# Minibinder design against ribosomal protein uL13

The target is the bacterial large ribosomal subunit protein uL13.

Target sequence: MKTHQPKIAEIQRNWHLMDASKEPLGRLASSAAYLLIGKQRIDYAPNYDMGDYVVVNNAEKVNVTGKKSSQKVYRSHSGYPGGFKEVTFKRLLEKKPEEIIRKAVFGMLPDNRLKKFRMKRLMIVRDGSNPYADKFNNK

Starting binder sequence: NEFLRELRRLARRYGVSEEMLDHIVDIAEDEADDVLEDEGDEEQYANLVAFFAYILFGLVAEEYLGDEAQEEVTEMYYRYKREN

The two are predicted to dock like this:
Amino acid sequence: MKTHQPKIAEIQRNWHLMDASKEPLGRLASSAAYLLIGKQRIDYAPNYDMGDYVVVNNAEKVNVTGKKSSQKVYRSHSGYPGGFKEVTFKRLLEKKPEEIIRKAVFGMLPDNRLKKFRMKRLMIVRDGSNPYADKFNNK
Amino acid sequence: NEFLRELRRLARRYGVSEEMLDHIVDIAEDEADDVLEDEGDEEQYANLVAFFAYILFGLVAEEYLGDEAQEEVTEMYYRYKREN
């Protein structure tokens, strides 16, 4: 008797909502990658795509200075005018907040054949809305 | 960090100021610290700094420097990643 492998339609995938304003970019991307891979699942298997869906909202509010910015001693050893440099990157982030998040998650996923399928389950929303809210009703 | 030295040479070729690159590196170090929460080793830290510097420089390249610069930094990073 041949071993049955599950069809894609047989895989039950959960939906997770992450708020980009509440975590620094690195932690946000690392957590999203973990969920997209599916390592949190009891039935996780590295050779199957058992990953979940991830919705990241508030992308326009992504913060690259970290969740510890109010307590972190920021030191400029090169004499940077911090206000000018910070404003410059703020404008770049305002233009392309989805892109920086997408690039960060992409880089944290393993480079294998499943990477493109995992990236298709990442949904990035600029504002605080959740256009996928009806998908979350089973929890 | 060999990736950061190569990134500085690339930045000079495309006219990115030393001040801008220093800012990119400062942000990259903050993000690496946030991921590791002061518990990673020196190699993990260096690799994360390289990763975030690549991401941030890529944003600058896409907006101001063009596709050739984007392709160069991407090739440079994935070469570094394979070797580290």

All structures and changes in binding described here are computed predictions, not measurements.

## 1. L21→I, F52→S, K81→H

With L21→I, F52→S and K81→H, the candidate comes out behind the starting design, our first reference, in the prediction. In that reference, binder F52 rests against target G26 and M108, binder K81 forms a salt bridge with target D111, and binder L21 has no consistent contact. The candidate cannot be placed reliably. Losing an aromatic ring or a dependable positive charge could each hurt, but their effects cannot be separated.

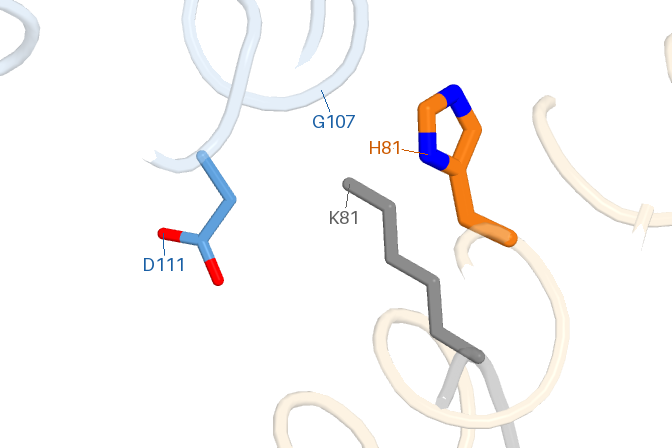
K81→H near target G107 and D111, with the old side chain gray, the new one orange and target residues blue. In every panel, a dashed line is a polar contact in that particular model; the text goes by what most predictions agree on, which may be fewer bonds.

## 2. E18→I, H23→V

E18→I and H23→V leave the prediction about level, so the reference stays. Binder position 18 makes no lasting contact with either side chain. Binder H23 lies against target K85 and F89, and the smaller valine gives up that contact, which suggests it contributes little at this stage.

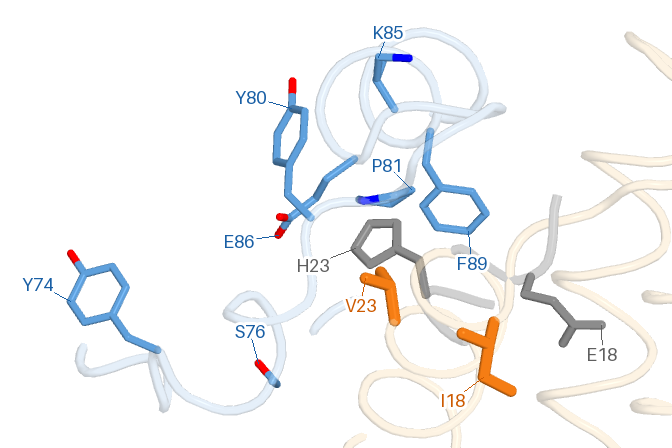
H23→V and E18→I, with target residues including K85, E86 and F89.

## 3. D26→N, F51→M

The candidate carrying D26→N and F51→M comes out far ahead in the prediction and becomes the reference. On binder helix 2, D26 hydrogen-bonds to target Y74, whereas N26 only grazes target K72. On helix 3, M51 keeps the phenylalanine's contacts with target G107 and M108 but leaves A104.

Nearby, binder V35 and L48 now reach target M108, and binder F52 reaches target L25. A flexible methionine may let this hydrophobic cluster settle more closely than a rigid ring does, though neither edit is tested alone.

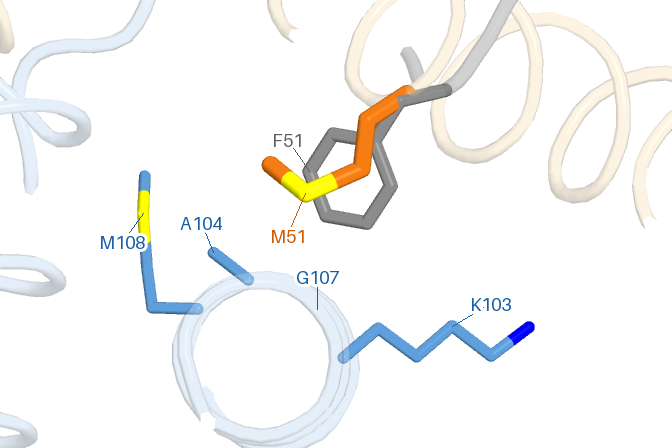
F51→M beside target K103, A104, G107 and M108.

## 4. D34→N

D34→N puts the candidate ahead in the prediction, and it takes over as the reference. Binder N34 stays against target P24 and adds a backbone hydrogen bond with target R27, as does its neighbor, binder V35. The edit removes a negative charge near an arginine, so simple charge attraction does not explain the gain. The neutral amide may instead help the end of helix 2 sit well.

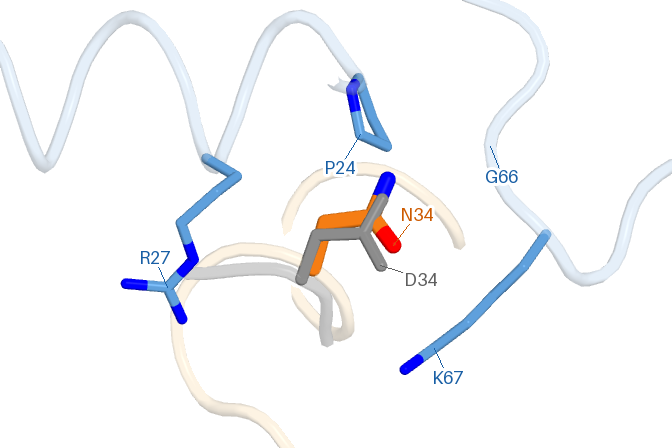
D34→N with target P24, R27, G66 and K67.

## 5. E31→N, F52→Y, L59→R

Together, E31→N, F52→Y and L59→R come out far behind in the prediction. In the reference, binder E31 lies against target L25 and V64 and hydrogen-bonds to the backbone of G26. Binder F52 covers target L25, G26 and M108, and binder L59 meets target I100.

No trustworthy binding mode emerges, so any explanation is tentative. Asparagine shortens the reach at 31, tyrosine brings a hydroxyl into a nonpolar patch, and arginine puts a positive charge near target K96.

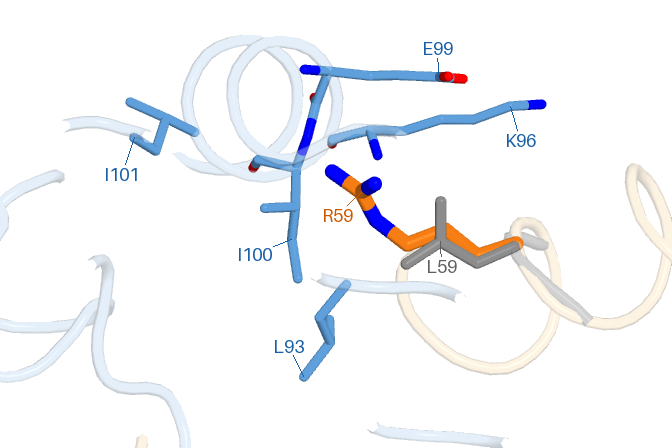
L59→R, with the variant laid onto the earlier design's pose, near target L93, K96, E99, I100 and I101.

## 6. I55→A, V60→F

The prediction places I55→A with V60→F far behind the reference. Binder A55 keeps the isoleucine's contact with target K103 but loses A104. Binder F60 rests on target F89 and L92, where valine only brushes L92.

The ring looks well matched to that hydrophobic surface, but other contacts suffer. Binder V35 loses its hydrogen bond with target R27 and its contact with M108, and binder F52 leaves target L25. Redistributing bulk along helix 3 may unsettle the far end of the interface.

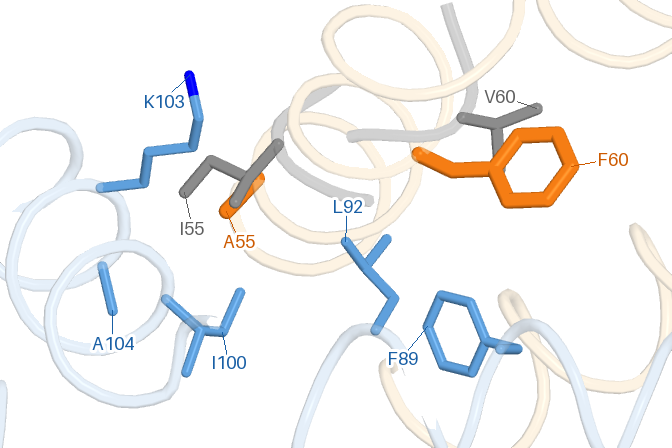
V60→F and I55→A with target F89, L92, I100, K103 and A104.

## 7. N34→Q

On its own, N34→Q comes out behind in the prediction. Binder Q34 retains the contact with target P24 and the backbone hydrogen bond with R27. However, binder V35 loses its own bond to R27 and binder Y64 leaves target L92, while binder E62 gains a salt bridge with target K103. Since both side chains are amides, the extra length probably accounts for the poorer fit.

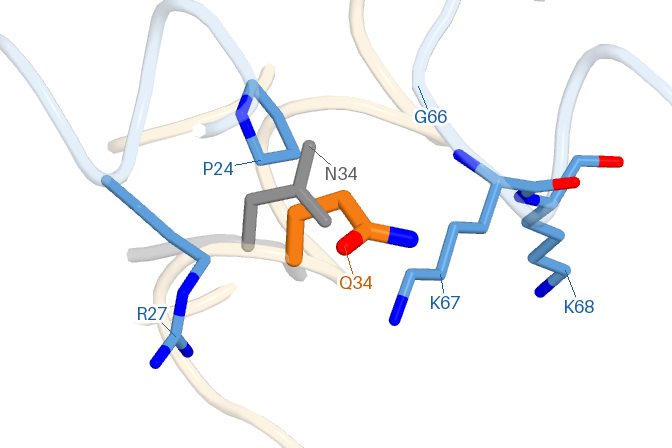
N34→Q with target P24, R27, G66, K67 and K68.

## 8. E31→R

The single edit E31→R falls far behind in the prediction. Binder E31 fits against target L25 and V64 while bonding to the G26 backbone, but with arginine the model finds no convincing placement for the binder. Arginine is probably too large for this site, and its side chain cannot accept a hydrogen bond from a backbone NH.

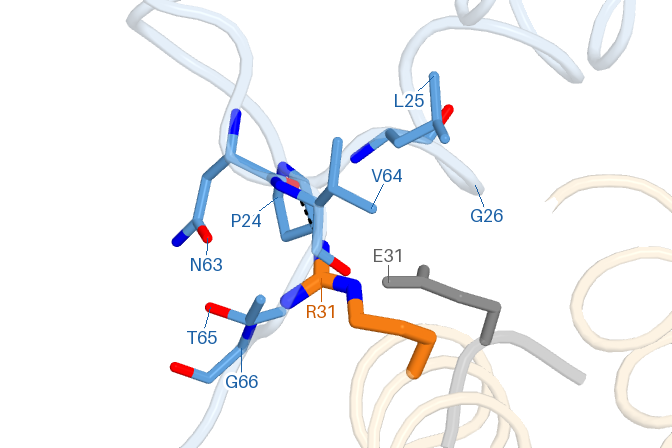
E31→R among target P24, L25, G26 and N63 through G66.

## 9. E19→D, M20→K, F52→V

Combining E19→D, M20→K and F52→V leaves the candidate far behind in the prediction. Binder position 19 stays marginal, skimming target R75, S76 and H77 instead of Y74. Binder K20 lies against target F84 and F89, where methionine only grazes K85.

Binder V52 loses all of the phenylalanine's contacts, binder V35 leaves target M108, and binder M51 leaves target G107. A thinner hydrophobic cluster is a plausible cause, although a lysine among aromatic rings may also cost something.

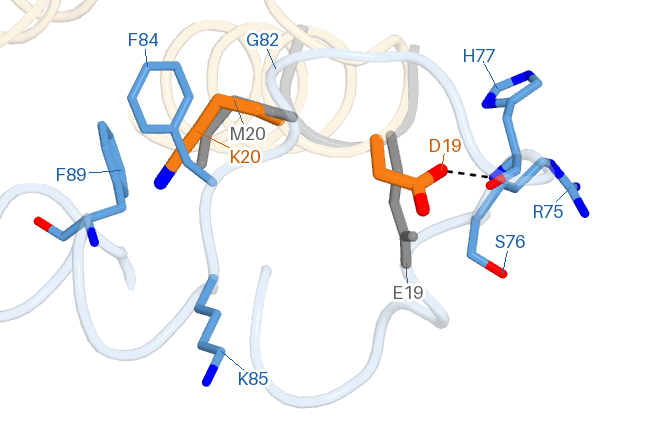
E19→D and M20→K with target residues including R75, S76, H77, F84 and F89.

## 10. E31→L, M51→L, K81→L

Three leucine edits, E31→L, M51→L and K81→L, come out far behind in the prediction. Binder L31 still touches target L25 and V64 but cannot make the hydrogen bond to G26. Binder L51 keeps target G107 and M108, though binder V35 loses M108. Binder L81 gives up the salt bridge with target D111, along with an unfavorable approach to K115. The lost polar interactions are reasonable suspects, but no edit can be singled out.

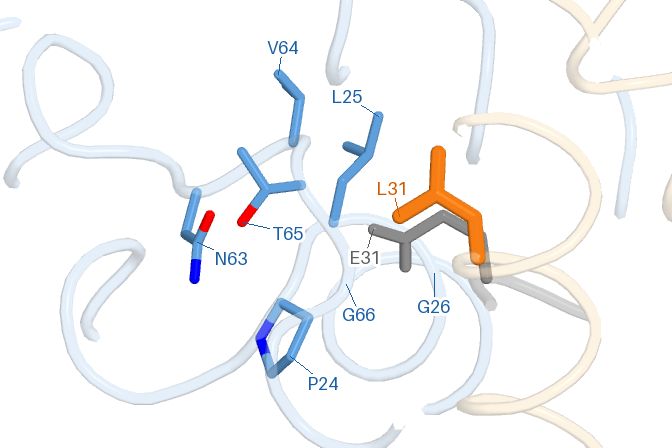
E31→L with target P24, L25, G26 and N63 through G66.

## 11. E31→D, L48→P, F52→I

With E31→D, L48→P and F52→I, the candidate ends up far behind in the prediction. Binder D31 keeps the hydrogen bond to target G26 but no longer reaches L25 or V64. Binder P48 loses target M108, and proline may distort helix 3. Binder I52 holds none of the phenylalanine's contacts. The binder shifts position, and new bonds to target S30 and K39 evidently do not compensate.

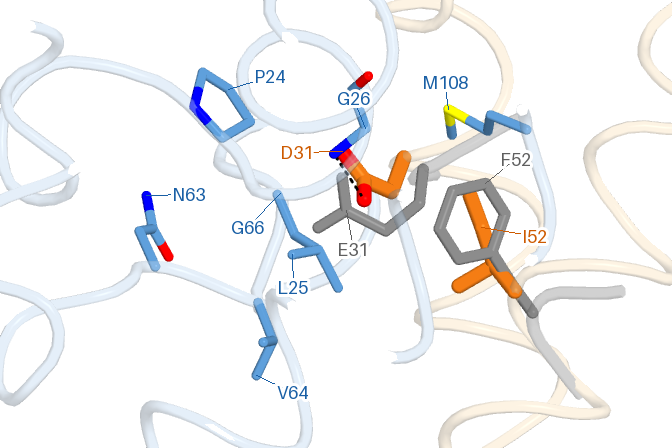
E31→D and F52→I with target residues including L25, G26, V64 and M108.

## 12. E31→Q, I55→A, V60→F

E31→Q, I55→A and V60→F come out ahead in the prediction, making this candidate the reference. Binder Q31 nestles against target L25, G26 and V64 and hydrogen-bonds to the backbone of each, where glutamate bonds only to G26. Glutamine has the same reach but can both donate and accept hydrogen bonds, with no charge to bury.

Binder A55 again keeps target K103, and F60 covers target F84, F89 and L92. Binder G15 and S17 gain hydrogen bonds to the target F84 backbone, although binder V35 loses its bond with target R27 and F52 leaves target L25.

Candidate 6 has the same edits at 55 and 60 and falls far behind, so E31→Q accounts for the reversal. Whether that pair helps once Q31 is present remains untested.

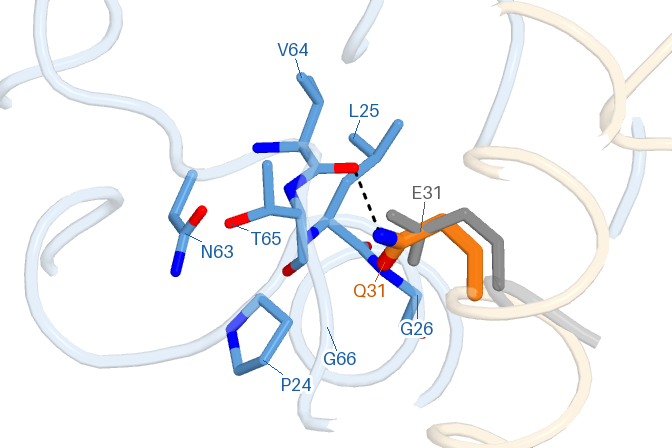
E31→Q with target P24, L25, G26 and N63 through G66.

## 13. N47→R, Y80→W

The prediction puts N47→R with Y80→W behind the reference. Neither binder position engages the target consistently, before or after. Elsewhere, binder G15, S17 and M20 lose interactions with target F84. The edited residues' own contacts do not explain this.

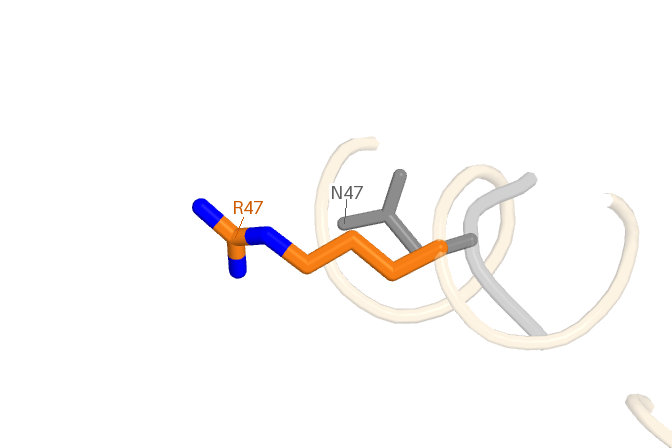
N47→R, with no target residue close enough to be drawn.

## 14. D38→G

D38→G comes out behind in the prediction. This binder loop position has no stable target contact in either form. Binder G15, S17 and M20 again lose interactions with target F84, while binder Y78 gains target D111 and K115. Glycine may loosen the loop between helices 2 and 3, making the effect indirect.

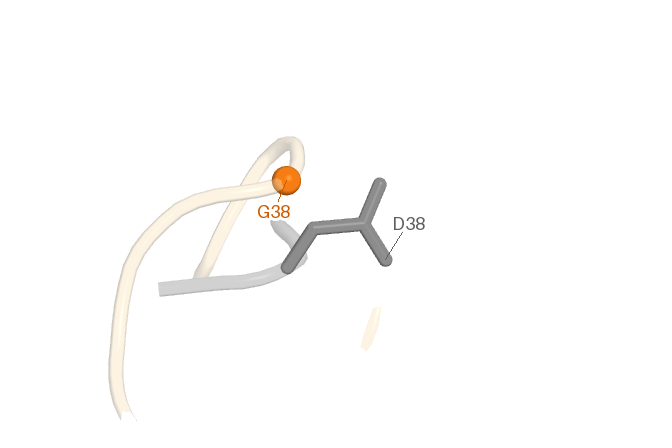
D38→G, with no target residue near enough to be drawn.

## 15. E37→P

With E37→P, the candidate drops behind in the prediction. Binder E37 forms a salt bridge with target R27, and proline offers nothing in its place. Binder L48 also loses target M108 as binder F52 gains it. The missing charge pair is the simplest explanation, though proline also constrains the loop.

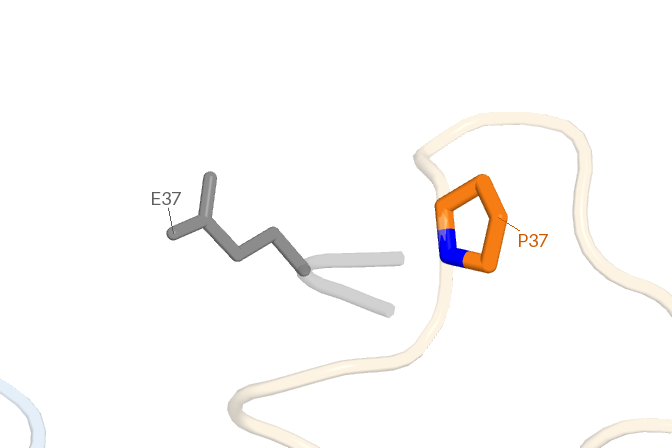
E37→P, with the old binder laid onto the new pose and no target residue close enough to be drawn.

## 16. S17→I, E37→Y, M51→L

S17→I, E37→Y and M51→L together come out far behind in the prediction. Binder I17 loses the serine's hydrogen bonds to the target F84 backbone, and binder G15 loses its bond too. Binder Y37 only brushes target R27, forfeiting the salt bridge. Binder L51 preserves contact with target G107 and M108, so the two polar losses are the likelier causes.

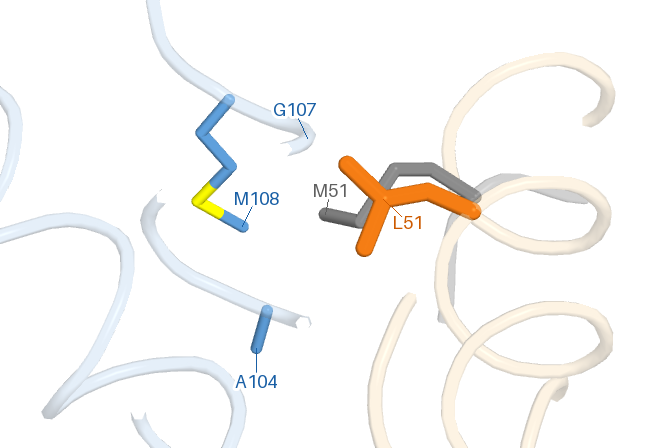
M51→L beside target A104, G107 and M108.

## The resulting design

Candidate 12 is the best overall. It carries D26→N, E31→Q, D34→N, F51→M, I55→A and V60→F, and comes out far ahead of the start, with a confidently predicted interface.

Final binder sequence: NEFLRELRRLARRYGVSEEMLDHIVNIAEDQADNVLEDEGDEEQYANLVAMFAYALFGLFAEEYLGDEAQEEVTEMYYRYKREN

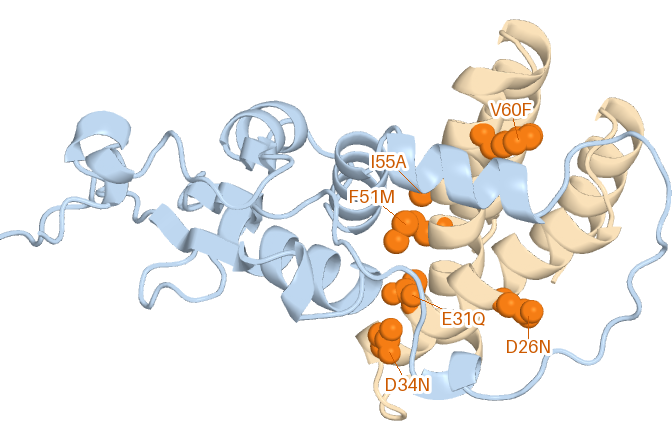
The final complex, with the target pale blue, the binder pale orange and side chains that differ from the start as orange spheres.

## What the predictions favor

The clearest preferences are for neutral amides on binder helix 2. At 31, the predictions favor glutamine, which fits against target L25, G26 and V64 and bonds to their backbone. At 34, beside target P24, asparagine outperforms both aspartate and glutamine.

Helix 3 supplies the main hydrophobic contacts. Binder L48, M51 and F52 cover target G26, G107 and M108, while L56, L59 and F60 cover the surface around target F89, L92 and I100. M51 is supported only together with N26, and A55 and F60 only alongside Q31. Every candidate replacing F52 falls behind, though always with other edits.

At the edges, the favored design keeps an acid at binder 37 for target R27, a lysine at 81 for target D111, and serine at 17 for the target F84 backbone.

The predictions argue against arginine at binder 31 and, less cleanly, against shorter or nonpolar side chains there. They also disfavor proline at 37 and glycine at 38, the latter showing that even a position with no steady target contact can matter.